The starting design was a nanobody set against the bacterial Rho-binding antiterminator. All structures, and all verdicts on whether a swap strengthened, weakened or maintained binding, were computed rather than measured.

Target sequence: MNATYQSYRPINCEFHDLLEDLATARRLTRVAYLDDAGTMRRGDGVITDVYARQGEEFLSMDSGETIRLDRLVEVHGQTLASFGNADGCAL

Starting nanobody: QLQLVESGGGLVQAGGSLRLSCTASGSALVMGWFRQGPGKEREFVASIIIYTGLTYYVDSVKGRFTISRDNAKNTLYLQMNSLKSEDTAVYYCAAWTEESYGGGYHWGKGTRVTVSS

The predicted pose of the binder on its target:
């Protein structure tokens, strides 16, 4: 069953920069996020890409998972809340 | 330890409405509602990312249920409209916190909703 999601809201620029840095460093990274069923999920792996598509931003994990950035709750020990969500980055 | 206290369950006729409440004793990053019908596994109903307000719903409740939060009261709500007999279940409040790194959701004790035809 698929969950119904709101329109994408850009995440904090510094949090976005963290994602890019982790991907560039190819660092083993733990992520926590809400999946398509609205369930908290955890993934461990390397972020292989951070990209924009049709006004939304995503990351890809080496596991093959693709996660819309505003579904992220925690990455590499940092919560999205600790960066604030009001300073969205341009796509 | 985070405490979650649900209220608002009860008996209601099909087509009716109920509003569930969940008061949390502390901060959460994500809160949501799950339900467990007779003889069934606990299933996801709705969730909200506290900081962003982004909401998620299972398809079967879309358009009928609304999740919301009163940040000042640290209280999560589920407005349930157009109730059907298949909505009969124990509804559980759930929360994911910073302390949940290696664990799952924190759970309330549940509140029973019975929808009669």
């Amino acid at each position: 069953m698929n969950a119904t999601y709101q329109s994408y809201r850009p995440i904090n620029c510094e949090f976005h920069d963290l994602l890019e840095d982790l991907a560039t460093a190819r660092r083993l990274t733990r992520v926590a996020y809400l999946d398509d069923a609205g369930t908290m999920r955890r993934g461990d792996g390397v972020i292989t890409d951070v990209y924009a598509r049709q006004g939304e931003e995503f990351l890809s994990m080496d596991s093959g998972e693709t996660i819309r950035l505003d579904r992220l709750v925690e990455v590499h020990g940092q919560t999205l809340a600790s960066f604030g969500n009001a300073d969205g980055c341009a796509l | 330890q985070l405490q979650l206290v649900e209220s608002g369950g009860g008996l209601v006729q099909a087509g009716g409405s109920l509003r569930l409440s969940c008061t949390a004793s502390g901060s959460a990053l994500v809160m949501g509602w799950f339900r467990q019908g007779p003889g069934k596994e606990r299933e996801f109903v709705a969730s909200i990312i506290i900081y962003t307000g982004l909401t998620y719903y299972v398809d079967s409740v879309k358009g009928r249920f609304t999740i919301s939060r009163d940040n000042a009261k640290n209280t999560l709500y589920l407005q349930m409209n157009s109730l059907k007999s298949e909505d009969t279940a124990v509804y559980y409040c759930a929360a994911w916190t910073e302390e949940s790194y290696g664990g799952g959701y924190h759970w309330g004790k549940g509140t029973r909703v019975t929808v009669s035809s």

Residues are numbered sequentially along each chain, not by an antibody scheme. The binder's Leu29, Val30, Ile49, Trp96 and Tyr105 covered a hydrophobic patch formed by Ala32, Leu34, Met40 and Val73 on the target's strands. Binder residues 52 to 57 ran along the target's N-terminal loop, making hydrogen bonds through their backbone, while the binder's Tyr51 reached target Ala81 and Asn85. Elsewhere, the backbone of binder residues 100, 101 and 103 hydrogen-bonded to target Arg42. Each round was built on, and compared with, the best design so far, called the parent.

## Round 1: position 51

Leucine in place of Tyr51 came out behind in the prediction and was dropped. The tyrosine had rested against target Ala81, Gly84 and Asn85, with a side-chain hydrogen bond to the Asn85 backbone. Leucine is shorter and cannot make that bond, which may have mattered, but the variant could not be placed reliably on the target.

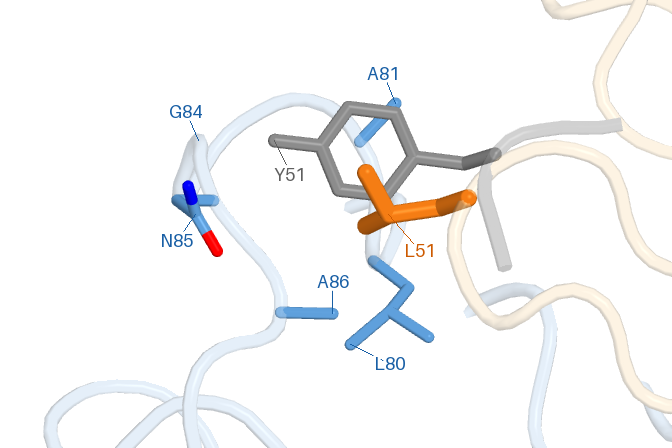
Leucine in place of Tyr51, with the old side chain gray, the new one orange, and target residues including Ala81, Gly84 and Asn85 blue. Only one of the repeated predictions is pictured each time, with dashes for its possible hydrogen bonds; the text counts only contacts that most of the models share.

## Round 2: positions 30, 49 and 102

Tyrosine in place of Val30, tryptophan in place of Ile49 and arginine in place of Gly102 together fell behind the parent. Val30 and Ile49 had both contacted target Leu34, whereas Gly102 only grazed target Arg42. Large rings may have crowded the hydrophobic patch, though no dependable pose emerged and no single swap could be blamed.

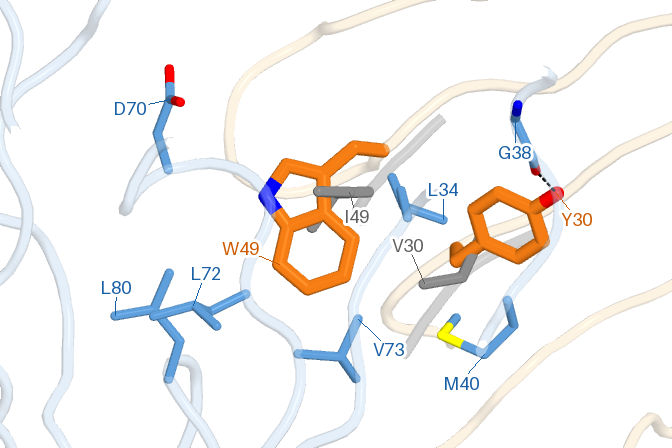
Tryptophan in place of Ile49 and tyrosine in place of Val30, near target Leu34, Met40 and Val73.

## Round 3: position 101

With isoleucine in place of Tyr101, the prediction came out about level, so the parent stayed. Tyrosine had lain against target Arg30 and Glu74 and hydrogen-bonded to the latter; isoleucine merely brushed target Arg42. The loop's backbone bonds to Arg42 disappeared, while binder Tyr105 gained a hydrogen bond to the backbone of target Gly38. The lost contacts were apparently either dispensable or compensated.

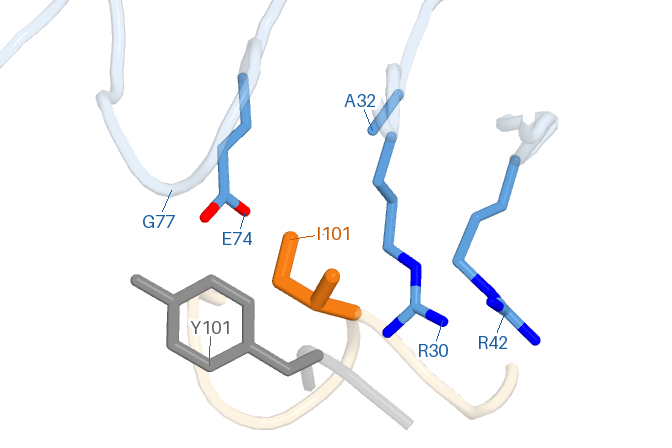
Isoleucine in place of Tyr101, with target Arg30, Arg42 and Glu74.

## Round 4: position 105

Phenylalanine in place of Tyr105 left the design behind in the prediction, without a trustworthy pose. In the parent, the tyrosine had simply leaned on target Met40, as phenylalanine should also be able to do, so that contact did not explain the result. The bond to target Gly38 seen in round 3 hinted at a use for the missing hydroxyl.

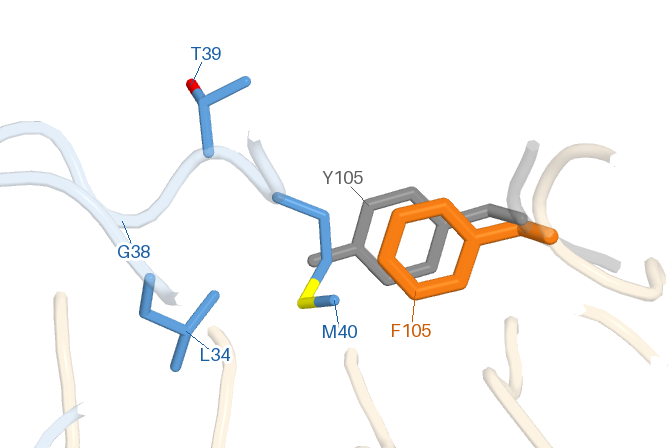
Phenylalanine in place of Tyr105, beside target Gly38, Thr39 and Met40.

## Round 5: positions 30, 49 and 56

A variant with leucine in place of Val30, tyrosine in place of Ile49 and glutamate in place of Tyr56 came out behind and was set aside. All three original residues had touched target Leu34, and Tyr56 had also met target Ala3, Tyr5, Gly38 and Arg71. Extra bulk or a charge beside nonpolar surface could have been responsible, but the variant's placement was too uncertain to tell.

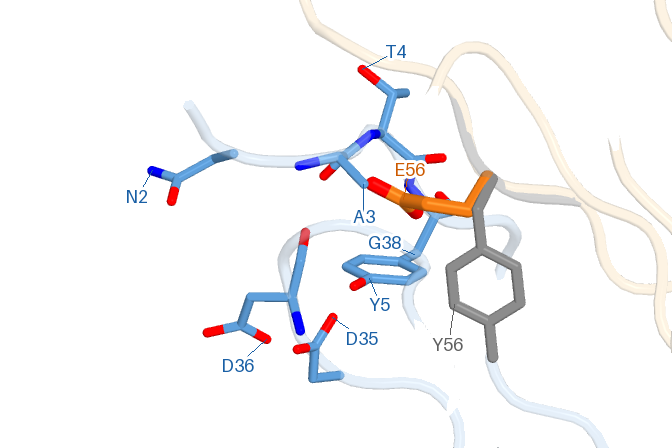
Glutamate in place of Tyr56, with the variant laid onto the earlier design's pose near target Ala3, Tyr5 and Gly38.

## Round 6: position 103

Serine in place of Gly103 made no clear difference to the prediction and was not kept. Glycine's backbone bond to target Arg42 was lost, and serine found no lasting partner, while binder Asp59 gained a backbone-to-backbone bond with target Asn2. As in round 3, this link to Arg42 seemed expendable.

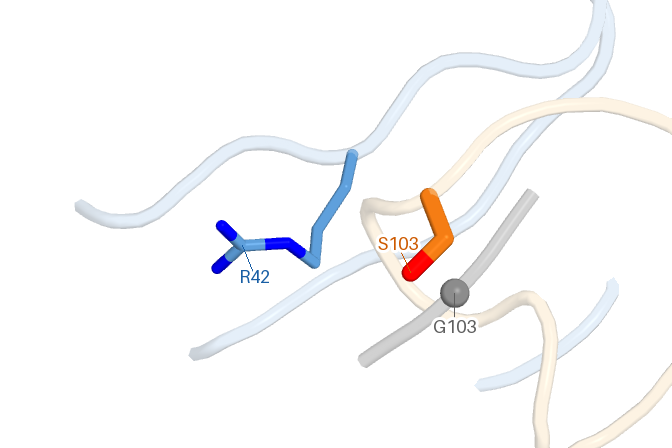
Serine in place of Gly103, shown with target Arg42.

## Round 7: positions 47, 53 and 101

Threonine in place of Ser47, tyrosine in place of Gly53 and glutamate in place of Tyr101 came out ahead in the prediction, and all three entered the parent. Positions 47 and 53 only skimmed the target before and after, and Glu101 kept none of the tyrosine's contacts. Binder Tyr105 gained a bond to the backbone of target Gly38, while binder Tyr51 and Gly103 lost their respective links to target Gly84 and Arg42. These shifts offered no clear explanation for the gain.

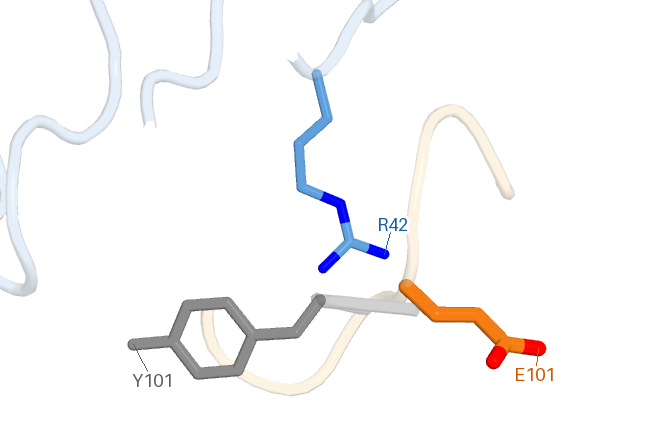
Glutamate in place of Tyr101 near target Arg42, with the old binder laid onto the new pose.

## Round 8: position 52

Asparagine in place of Thr52 moved the design ahead and was carried forward. The residue kept its backbone hydrogen bond to target Arg9 and added one from its side chain to the backbone of target Asp70. Asparagine's amide extends farther than threonine's hydroxyl, and that added bond probably accounted for the improvement.

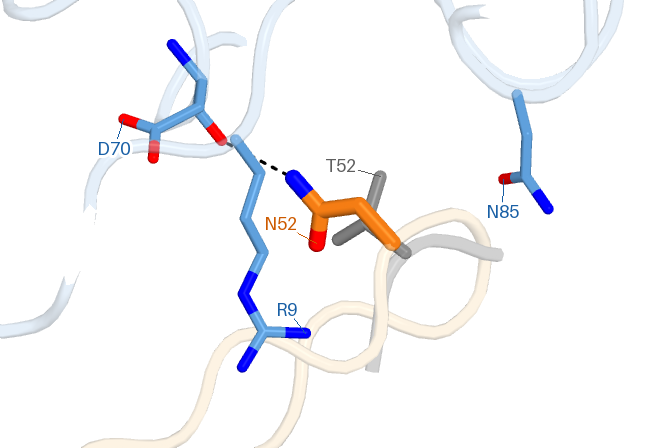
Asparagine in place of Thr52, with target Arg9, Asp70 and Asn85.

## Round 9: position 54

The prediction put lysine in place of Leu54 behind the parent, so leucine remained. It had nestled against target Gln6 and Asp70. Lysine retained the Gln6 contact and bonded to the backbone of target Ser7, but it left Asp70 and brought its positive charge close to target Arg68. Repulsion and poorer packing plausibly outweighed the new bond.

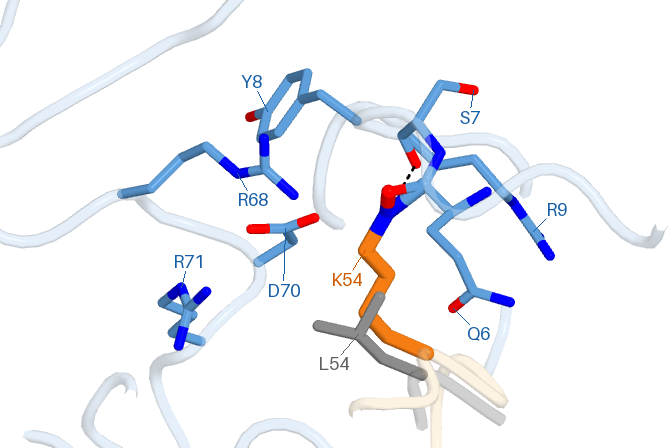
Lysine in place of Leu54, among target Gln6, Ser7, Arg68 and Asp70.

## Round 10: positions 49 and 51

Tyrosine in place of Ile49, combined with asparagine in place of Tyr51, came out far behind and was discarded. In the parent, Ile49 had sat against target Leu34 and Arg71, and Tyr51 against target Leu80 and Ala81. The variant had no credible pose, but it may have overfilled the first site while stripping nonpolar contact from the second.

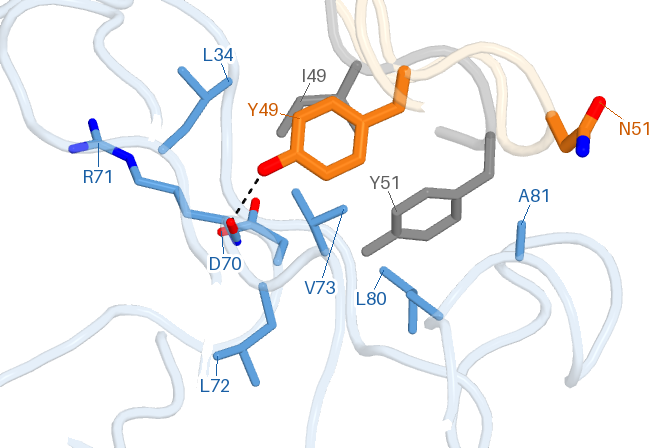
Tyrosine in place of Ile49 and asparagine in place of Tyr51, with target Leu34, Arg71, Leu80 and Ala81.

## Round 11: position 30

Methionine in place of Val30 trailed the parent in the prediction. Valine had touched both Met40 and Val73 of the target, whereas methionine held only Met40, and binder Tyr105 lost its bond to target Gly38. Hydrophobicity alone was apparently not enough: a short, branched side chain seemed to fit better than a long, flexible one.

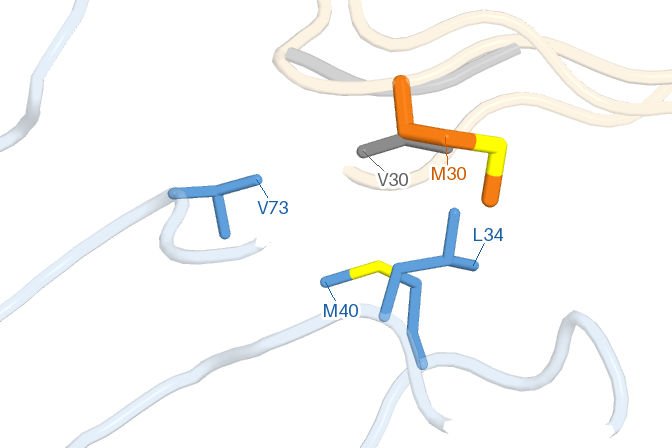
Methionine in place of Val30, facing target Leu34, Met40 and Val73.

## Round 12: position 98

With leucine in place of Glu98, the design came out ahead and became the parent. Both side chains lay against target Thr79. Binder Leu29 lost a contact with that threonine and binder Ser100 its bond to target Arg42, so the contacts did not account for the gain. One possibility was that removing a negative charge near target Glu74 helped.

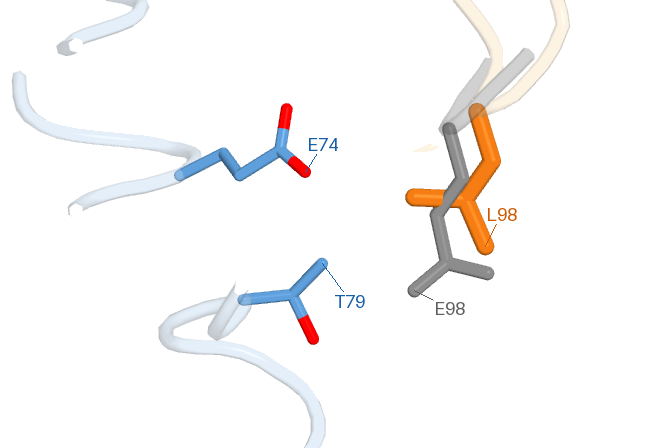
Leucine in place of Glu98, beside target Glu74 and Thr79.

## Round 13: positions 53 and 103

Glycine in place of Tyr53 and alanine in place of Gly103 pulled ahead in the prediction, and both were kept. The restored glycine made a backbone hydrogen bond to target Arg9, which tyrosine had only grazed, and Ala103 lightly touched target Met40 and Arg41. Binder Ser100 regained its bond to target Arg42, although contacts with target Thr4 and Tyr5 were lost. The backbone bonds may have helped, but neither swap was tested alone.

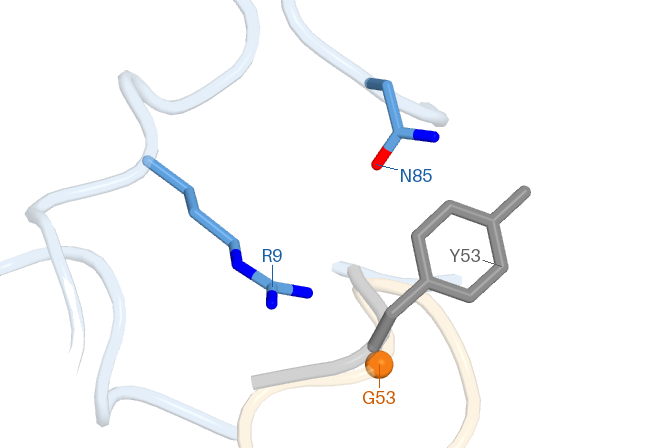
Glycine in place of Tyr53, with target Arg9 and Asn85.

## Round 14: position 56

Phenylalanine in place of Tyr56 came out ahead and joined the parent. The ring stayed against target Gly38 and Arg71 but traded target Asp36 for Leu34. Binder Val30 likewise shifted from target Met40 to Leu34. Without its hydroxyl, the ring probably settled more closely onto the hydrophobic patch.

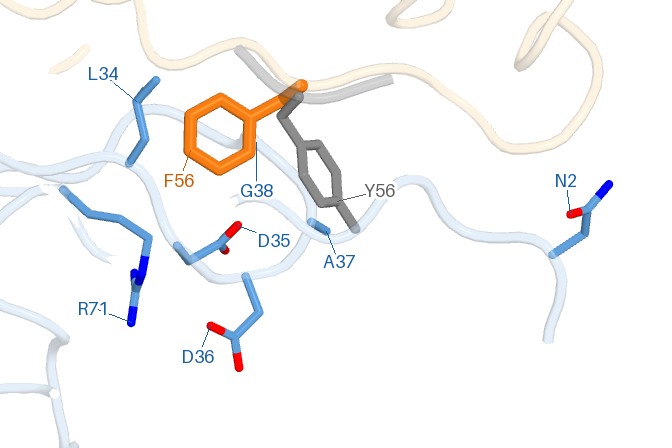
Phenylalanine in place of Tyr56, among target Leu34, Asp36, Gly38 and Arg71.

## Round 15: position 47

Serine in place of Thr47 finished about even with the parent, which kept its threonine. Either residue made only glancing contact with target Leu34 and Gly38, suggesting that the methyl group added in round 7 mattered little here.

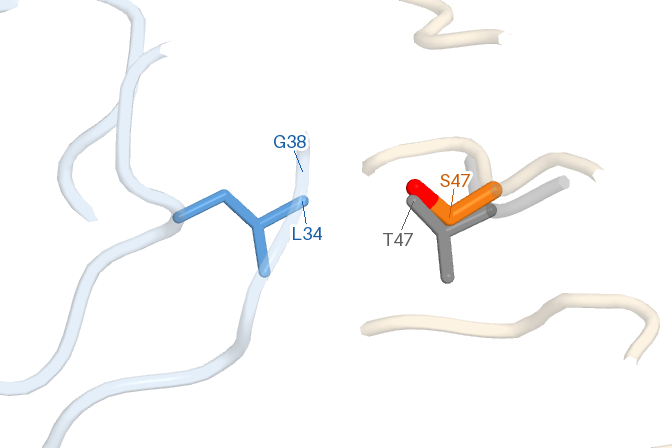
Serine in place of Thr47, near target Leu34 and Gly38.

## Round 16: positions 47, 52 and 96

Tyrosine in place of Thr47, glutamine in place of Asn52 and leucine in place of Trp96 landed far behind in the prediction, and none was kept. Trp96 had spanned target Ala32, Met40, Arg42 and Val73, a surface leucine would struggle to cover. Glutamine might also have lost the bond to target Asp70, and tyrosine might have crowded target Leu34. With the swaps made together and no reliable pose, these causes could not be separated.

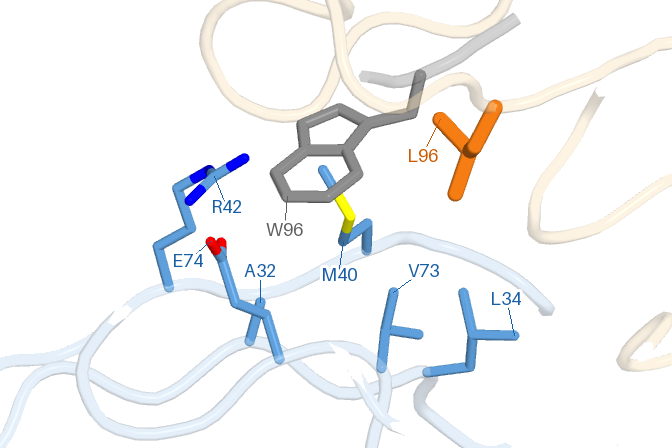
Leucine in place of Trp96, with target Ala32, Met40, Arg42 and Val73.

## The resulting design

The best design was the one from round 14, which came out far ahead of the start and had a confidently predicted interface. It differed from the start by carrying Thr47, Asn52, Phe56, Leu98, Glu101 and Ala103.

Final nanobody: QLQLVESGGGLVQAGGSLRLSCTASGSALVMGWFRQGPGKEREFVATIIIYNGLTFYVDSVKGRFTISRDNAKNTLYLQMNSLKSEDTAVYYCAAWTLESEGAGYHWGKGTRVTVSS

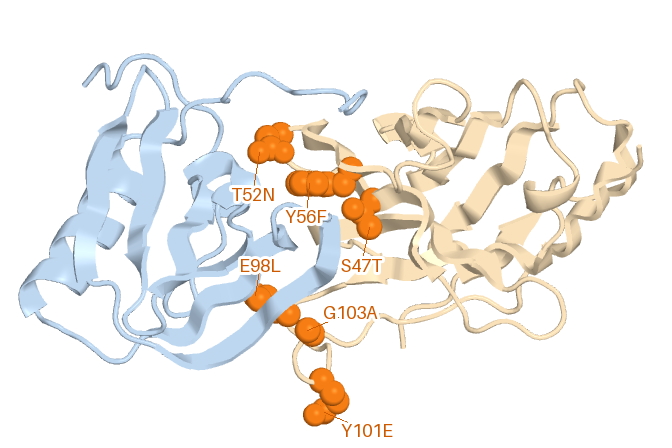
The whole final complex, with the target pale blue, the binder pale orange and the side chains that differ from the start as orange spheres.

## What this target wants

The predictions favored well-fitted nonpolar cover over target Leu34, Met40 and Val73. The binder supplied it through compact, branched Val30 and Ile49 and the rings of Phe56, Trp96 and Tyr105. The value of a ring hydroxyl depended on the site, with phenylalanine preferred at 56 and tyrosine at 105. Support for Ile49 and Trp96 was less direct, since they were only changed alongside other residues.

Around that core, the favored binder had Tyr51 against target Leu80 and Ala81, Asn52 bonded to the backbone of target Asp70, and uncharged leucines at 54 and 98. The backbone of binder residues 52, 53 and 55 held the target's N-terminal loop. Binder position 101 tolerated quite different side chains, and 47 and 103 accepted more than one small residue.

The predictions argued against longer side chains at binder position 30, shorter ones at 51, and a positive charge at 54 near target Arg68. Every combination that put an aromatic ring at binder position 49 also came out behind, as did the one that shrank Trp96.